An aspartate on a helix of adenosylcobinamide kinase, from Bacillota, is the landmark of this binding site: the starting nanobody lays its CDR2 loop against it. Nearby lies a hydrophobic patch ringed by mostly acidic side chains.

Target sequence: MVLVIGGTGSGKLDYVKSLGYSQEEIADGLIDGRSVVYHLQNIVFDDPDRAPELLDVLLEKEVVVCDEVGSGIIPLSARERQAREATGRLCIQLAKHASRVVRLVCGIPTVIKG

Starting nanobody: QVQLQESGGGLVQAGGSLRLSCAASGNTSSILFMGWYRQAPGKEREFVAGIGNIRSKYADSVKGRFTISRDNAKNTVYLQMNSLKPEDTAVYYCAAYLLSDKKEYWGQGTQVTVSS

Predicted complex (target, then binder):
């Protein structure tokens, strides 16, 4: 499994497509039979309490794409805060087990693991 | 494992509406996402709409016309299809992704035909 991370609008989707994945292979904001999971942070927001249970499923995917969780000063709801924390913890576990971790900054991919 | 039963398909004139239902039985507590997919003749199966715990997701081609909803008491997911167009003609499949099985299960499909 390859983990792709970066800020909103950092070029993550274009990077995944450059790896040879078509739009039809990308599950956006949900988990189904498709091989690429995009917007993982939105899946966690859907049910933050279930986030640790997603690890084994996500490790079987080819690519998992997630926004980096910022430490901004903007007030968040309790659910948004819970989801942000759960996303961060899940991404730590994903990165630990991933064969590769790629970070996007301004459209530039950097391999930070693998 | 789950079994999925679709209903509500049929023939409708362009501009009309249909409501599809998908009843789930079996290990329904393990369902992470449910959704609707469609396959027109000679085309690949494509995502239409999906629903998780509190979030819904739609393909761009159906946004604003289709609404997915869920009745947890009945383990049933609905697809309300409004402003139907001839290009919506397809077999519509219900699918459920089960966390415990790490697997997607499919219904047998229901035909939707939109005449001009």
């Amino acid at each position: 499994m390859v983990l792709v991370i970066g800020g909103t609008g950092s070029g993550k989707l274009d990077y995944v497509k450059s790896l040879g994945y078509s739009q039809e292979e990308i599950a956006d904001g949900l988990i189904d039979g498709r091989s690429v999971v995009y917007h993982l942070q939105n899946i966690v927001f859907d049910d933050p309490d279930r986030a640790p249970e997603l690890l084994d499923v996500l490790l079987e995917k080819e690519v998992v794409v997630c926004d980096e969780v910022g430490s901004g000063i903007i007030p968040l709801s309790a659910r948004e805060r819970q989801a942000r924390e759960a996303t961060g913890r899940l991404c730590i576990q994903l990165a630990k087990h991933a064969s590769r971790v790629v970070r996007l900054v301004c459209g530039i991919p950097t391999v930070i693991k693998g | 494992q789950v079994q999925l039963q679709e209903s509500g398909g049929g023939l409708v004139q362009a501009g009309g509406s249909l409501r599809l239902s998908c009843a789930a039985s079996g290990n329904t507590s393990s369902i992470l996402f449910m959704g609707w997919y469609r396959q027109a003749p000679g085309k690949e199966r494509e995502f239409v709409a999906g629903i998780g715990n509190i979030r819904s997701k739609y393909a761009d081609s159906v946004k604003g016309r289709f609404t997915i909803s869920r009745d947890n008491a009945k383990n049933t997911v609905y697809l309300q299809m409004n402003s139907l167009k001839p290009e919506d003609t397809a077999v519509y499949y219900c699918a459920a992704y089960l966390l415990s099985d790490k697997k997607e299960y499919w219904g047998q499909g229901t035909q939707v035909t939109v005449s001009s």

All structures here, and all verdicts on whether a mutation helps, hurts or preserves binding, are computed rather than measured. Numbering runs sequentially along each chain, not by an antibody scheme, and mutations are always in the binder.

## F33V

F33 in CDR1 rests on target L30, I31 and I43. What happens with a smaller valine?

Result: Predicted affinity decreases sharply. Valine reaches only L30, and neighbouring backbone hydrogen bonds to target R50 disappear. It probably leaves the patch underfilled.

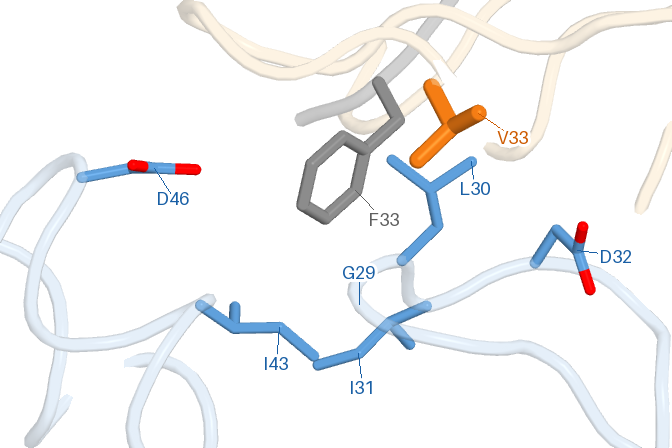
F33V near target L30, I31 and I43, with the old side chain gray, the new one orange and the target blue. Each close-up shows one of several predicted models, with close polar atoms joined by dashes; the description keeps to bonds found in a majority of the models.

## I54R/R55T/E104F

Binder I54 touches target D46 and R79, while R55 hydrogen-bonds to target G29 and N42, and E104 to target G33. How does replacing all three go?

Result: The modelled interface deteriorates badly. Those hydrogen bonds vanish, and the new arginine sits by target R79, where like charges may repel.

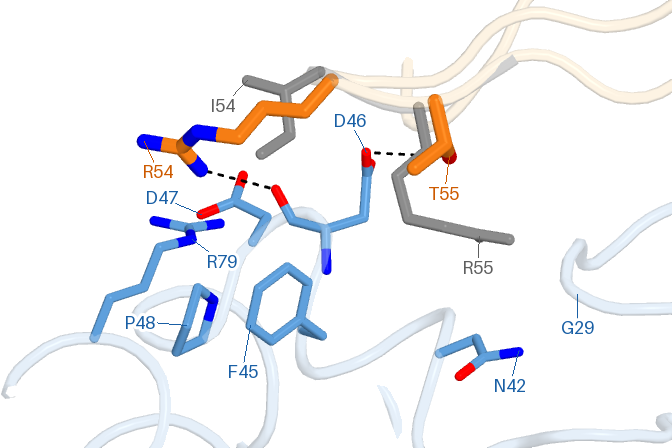
I54R/R55T near target N42, D46 and R79.

## G52D/K102E

Binder G52 grazes target D46, and K102 forms a salt bridge with target E60. What do acids do here?

Result: The variant is far less likely to bind, by the model, and cannot be placed reliably. Repulsion from the acidic surface is plausible.

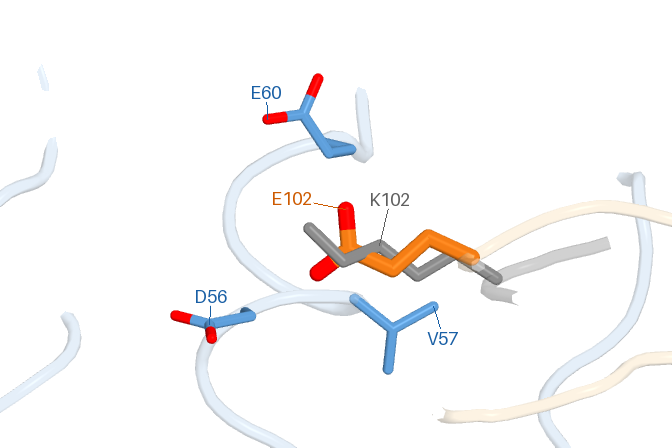
K102E near target D56, V57 and E60.

## N53Y

Binder N53 lies against target D46 and D47, hydrogen-bonding to the D46 backbone. How does tyrosine compare?

Result: The modelled interaction gets weaker. Tyrosine touches both aspartates but lacks that bond, and binder I54 leaves target R79. Neither loss is clearly the cause.

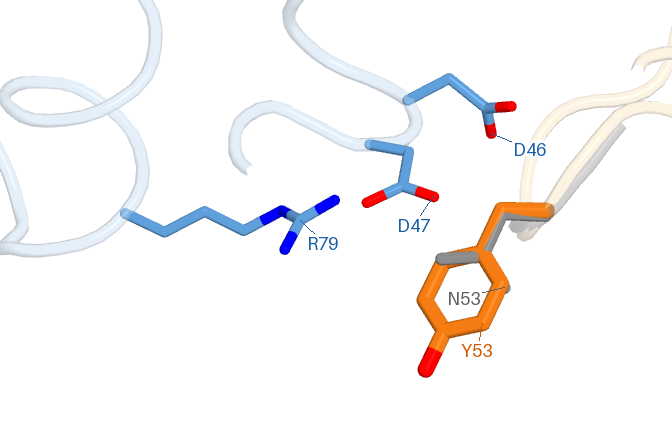
N53Y near target D46, D47 and R79.

## G52K/N53E/L99F

Binder G52 and N53 sit by target D46, while L99 meets target R50, E53 and V57. What follows from two charges and a ring?

Result: Predicted affinity decreases steeply, and no dependable binding geometry emerges. Crowding, or glutamate facing aspartates, could be responsible.

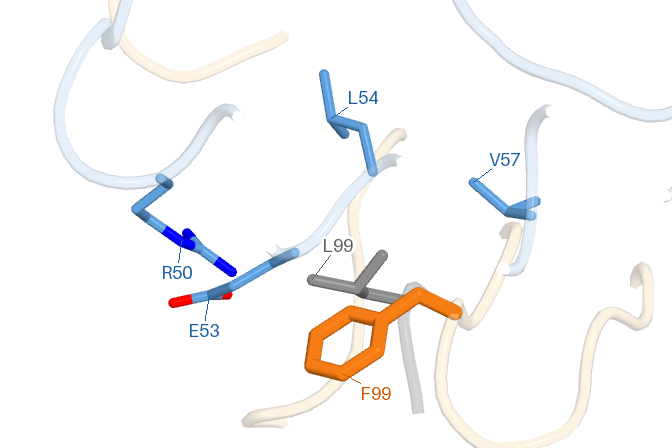
L99F near target R50, E53, L54 and V57.

## L32D/R55S/L99S

Binder L32 contacts target I31 and L54, R55 reaches target N42 and D46, and L99 leans on target V57. How do small polar replacements fare?

Result: The variant is far inferior by the score, with no trustworthy placement. Removing both leucines probably sacrifices hydrophobic burial.

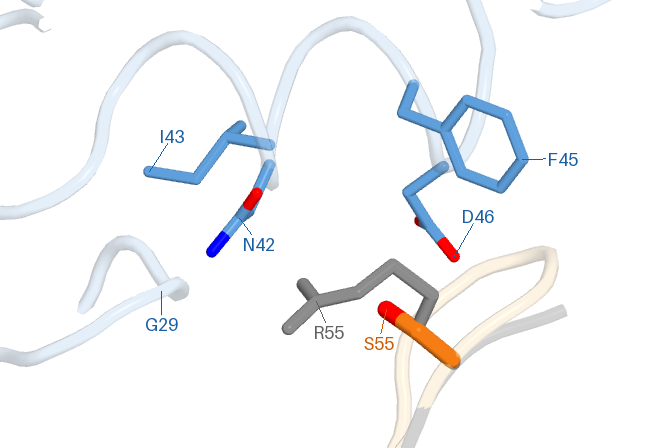
R55S, overlaid on the earlier design's pose, near target G29, N42 and D46.

## G52S/I54V

Binder G52 skims target D46, to which I54 makes a backbone hydrogen bond. What do two modest size changes bring?

Result: The modelled interaction gets much weaker. Valine loses that bond and its contact with target R79, while serine adds little. CDR1 also loses contacts, suggesting the loops shift.

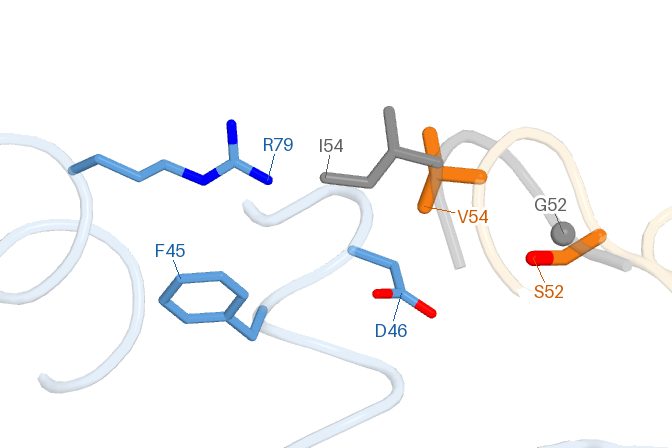
G52S/I54V near target F45, D46 and R79.

## N53H/E104N

Binder N53 bonds to the backbone of target D46, and E104 to that of target G33, beside acidic D32. What about histidine and asparagine?

Result: Predicted affinity is about unchanged. Both bonds go, though histidine still touches target D46 and D47. Relieving repulsion with D32 may offset the losses.

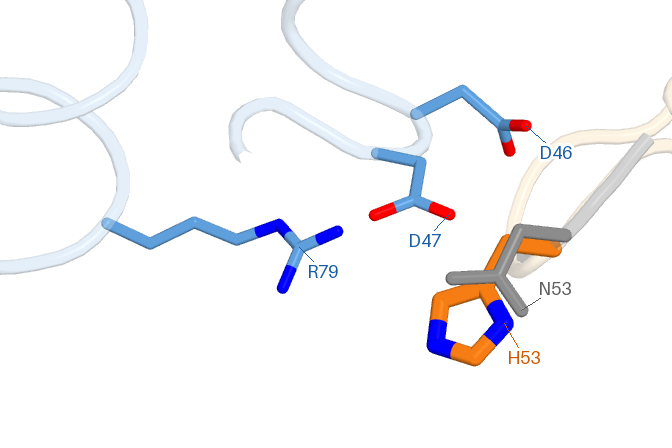
N53H near target D46, D47 and R79.

## R55L

Binder R55 bonds to the backbones of target G29 and N42 and lies against D46. What if it becomes leucine?

Result: Predicted affinity increases, and R55L is carried forward. Leucine keeps only the packing and backbone bond with D46, so the contacts do not explain the gain.

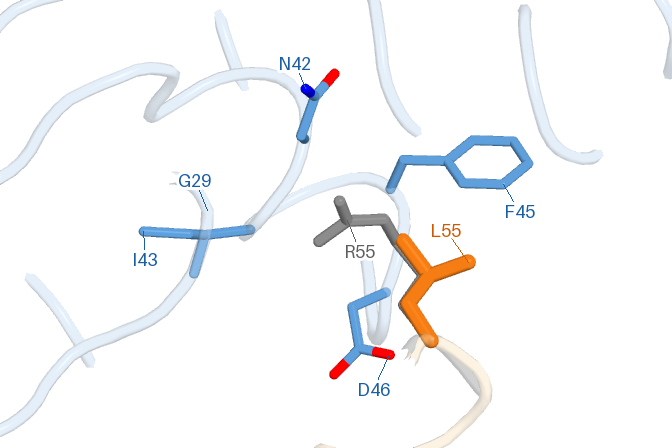
R55L near target G29, N42, I43 and D46.

## F33Y/I54L/L55I

Binder F33 covers target L30, I31 and I43, while I54 and L55 flank target D46. How do close chemical relatives perform?

Result: The modelled interface deteriorates markedly. Tyrosine touches only L30, and position 54 loses its packing. Exact shape seems to matter.

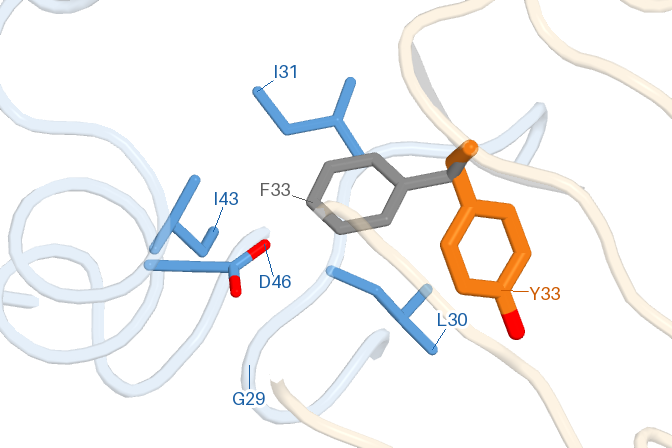
F33Y near target L30, I31 and I43.

## F33L/I54H/L55N

At the same binder positions, what if leucine faces the hydrophobic patch and polar residues flank target D46?

Result: By the model, binding is much less likely. Backbone bonds to D46 survive, but leucine misses target I31 and I43, a possible cause.

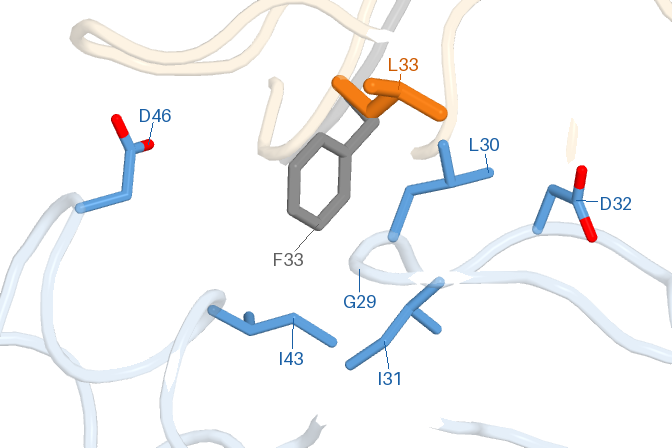
F33L near target L30, I31 and I43.

## F33T/G52Q

Binder F33 spans target L30, I31 and I43, whereas G52 hardly reaches target D46. What happens when one shrinks and the other grows?

Result: The modelled interface improves, and both mutations join the best design so far. Each new side chain hydrogen-bonds to the backbone of target I31, and glutamine rests on L30. Glutamine may use room the ring vacates, though neither mutation is tested alone.

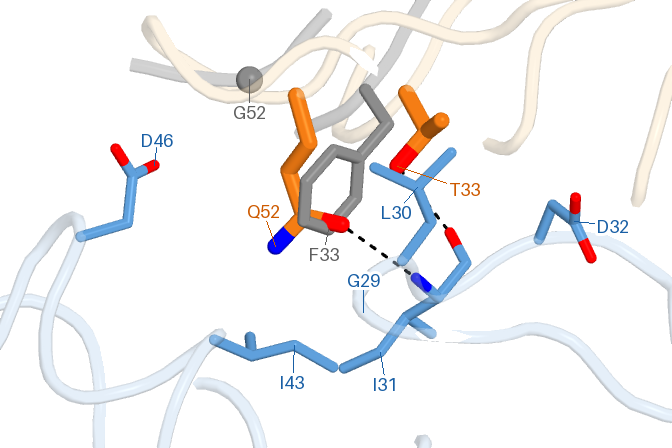
F33T/G52Q near target L30, I31 and I43.

## I54N/Y97F/E104Q

Binder I54 now only brushes target D46, Y97 covers target I31, D32, G33 and V57, and E104 sits near target D32. How does this trio fare?

Result: The modelled interaction gets stronger, and all three are kept. N54 makes a backbone bond to D46, phenylalanine preserves the ring's contacts, and glutamine holds the G33 bond without a charge beside D32. Reduced repulsion may contribute, but the effects cannot be separated.

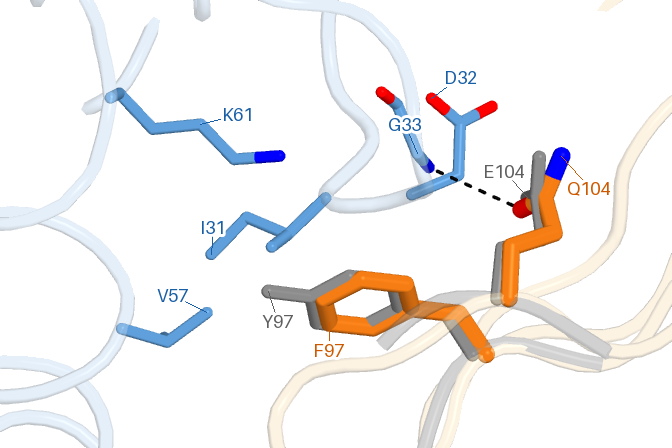
Y97F/E104Q near target I31, D32, G33 and V57.

## T28V/S56K/K57S

Binder T28 and S56 have no consistent partners, and K57 lies on target G29 and L30. What does changing them do?

Result: Predicted affinity holds about level. Serine keeps L30 and bonds to the backbone of target D28, perhaps an even trade. The other two remain unengaged.

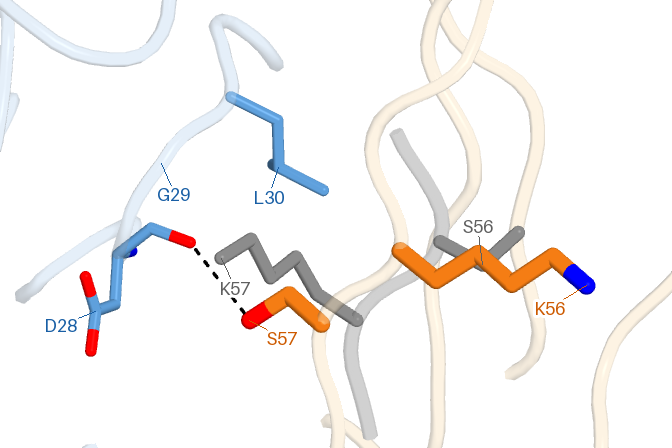
S56K/K57S near target D28, G29 and L30.

## K57S/D101T/Q104E

Binder K57 touches target G29 and L30, D101 has no stable contact, and Q104 bonds to target G33. What comes of this combination?

Result: The score is much the same. Serine again bonds to target D28, and glutamate keeps G33 while restoring charge near D32. Any penalty appears small or offset.

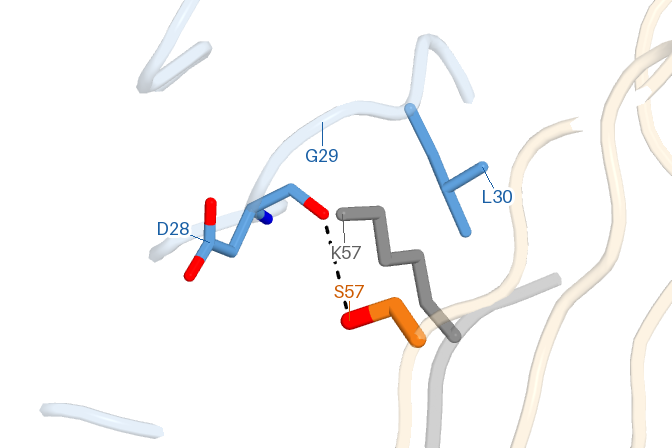
K57S near target D28, G29 and L30.

## F97L

Binder F97 lies across target I31, D32, G33 and V57. How does leucine compare with the ring?

Result: The modelled interaction is about as strong. Leucine retains I31 and D32, which may be the contacts that count. The best design so far keeps F97.

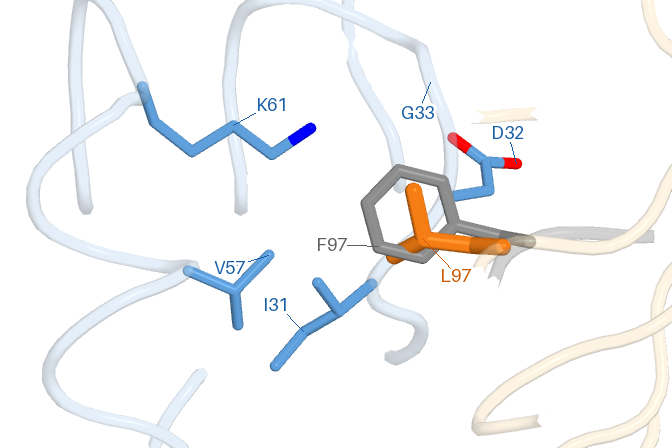
F97L near target I31, D32, G33 and V57.

## L99I

Binder L99 now touches just target V57. What does moving its branch point do?

Result: Binding is about equally likely, by the model. Isoleucine meets target E53 instead, apparently an equivalent contact.

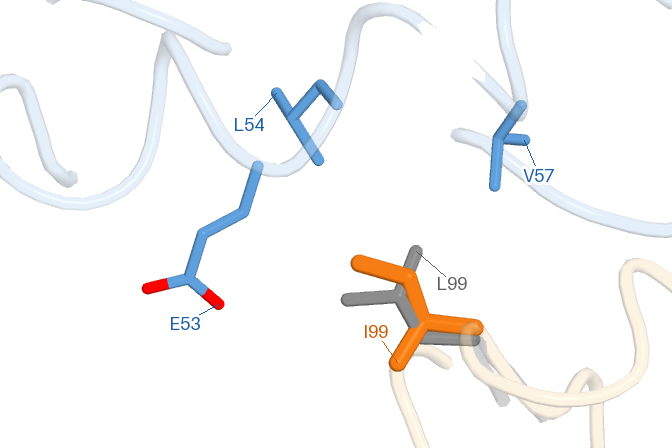
L99I near target E53, L54 and V57.

## L32Y/G50Y/N53R

Binder L32 nestles against target I31, R50 and L54, G50 grazes target L30, and N53 bonds to target D46. What happens when all three grow?

Result: Predicted affinity decreases greatly, despite new salt bridges from arginine to target D47 and E53. Arginine abandons D46 and approaches the target's positive R50, which may cost more, and the tyrosines may add crowding.

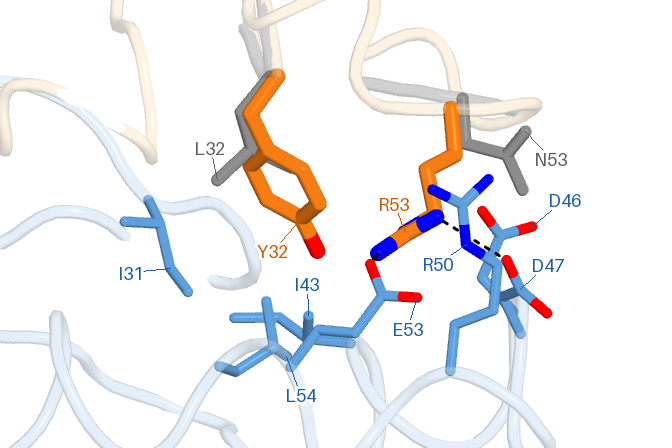
L32Y/N53R near target I31, D46, D47, R50 and E53.

## L32V/Q52K

Binder L32 contacts target I31, R50 and L54, while Q52 bonds to the target I31 backbone. What do valine and lysine offer?

Result: The variant is inferior by the score. Valine scarcely reaches I31, and lysine trades the bond for contact with target I43. Either loss could matter.

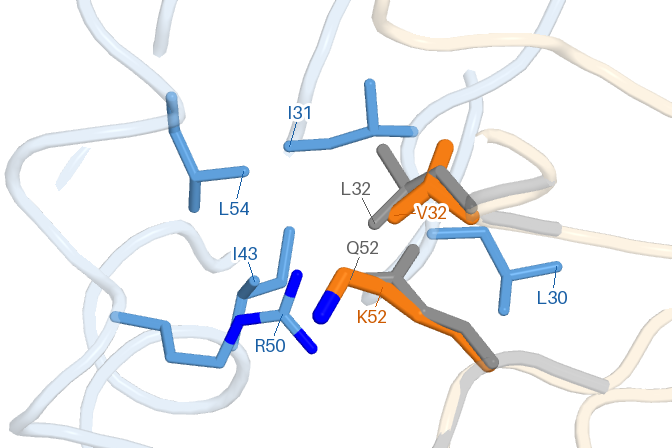
L32V/Q52K near target L30, I31, I43 and L54.

## What this target wants

The best design overall is F33T/G52Q/I54N/R55L/Y97F/E104Q, with a confidently modelled interface and predicted affinity far above the start.

Its sequence: QVQLQESGGGLVQAGGSLRLSCAASGNTSSILTMGWYRQAPGKEREFVAGIQNNLSKYADSVKGRFTISRDNAKNTVYLQMNSLKPEDTAVYYCAAFLLSDKKQYWGQGTQVTVSS

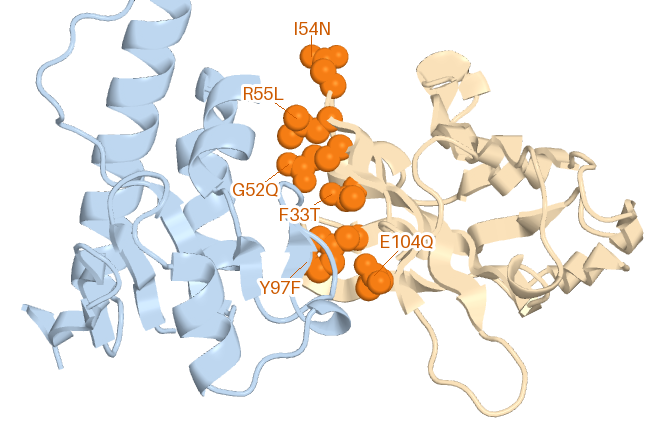
The whole complex, with the target pale blue, the binder pale orange and side chains that differ from the start as orange spheres.

The predictions favor covering the target's hydrophobic patch while satisfying its exposed backbone. Binder L32, L55 and F97 supply nonpolar surface, and the polar pair T33 and Q52 bonds to target I31. The binder's framework joins in, with F47 on target L30 and Y37 bonded to target D32.

Around target D46, they favor neutral binder residues: hydrogen-bonding asparagines at 53 and 54, and leucine over arginine at 55. In CDR3, the preferred design pairs K102 with target E60 and places Q104 on target G33. Binder positions 57, 97, 99 and 104 tolerate some variation.

The changes to avoid, mostly inferred from combined mutations, are shortening binder L32, putting charges at 52 or 53, reversing the charge at 102, and replacing the ring at 33 without supplying new contacts to the patch.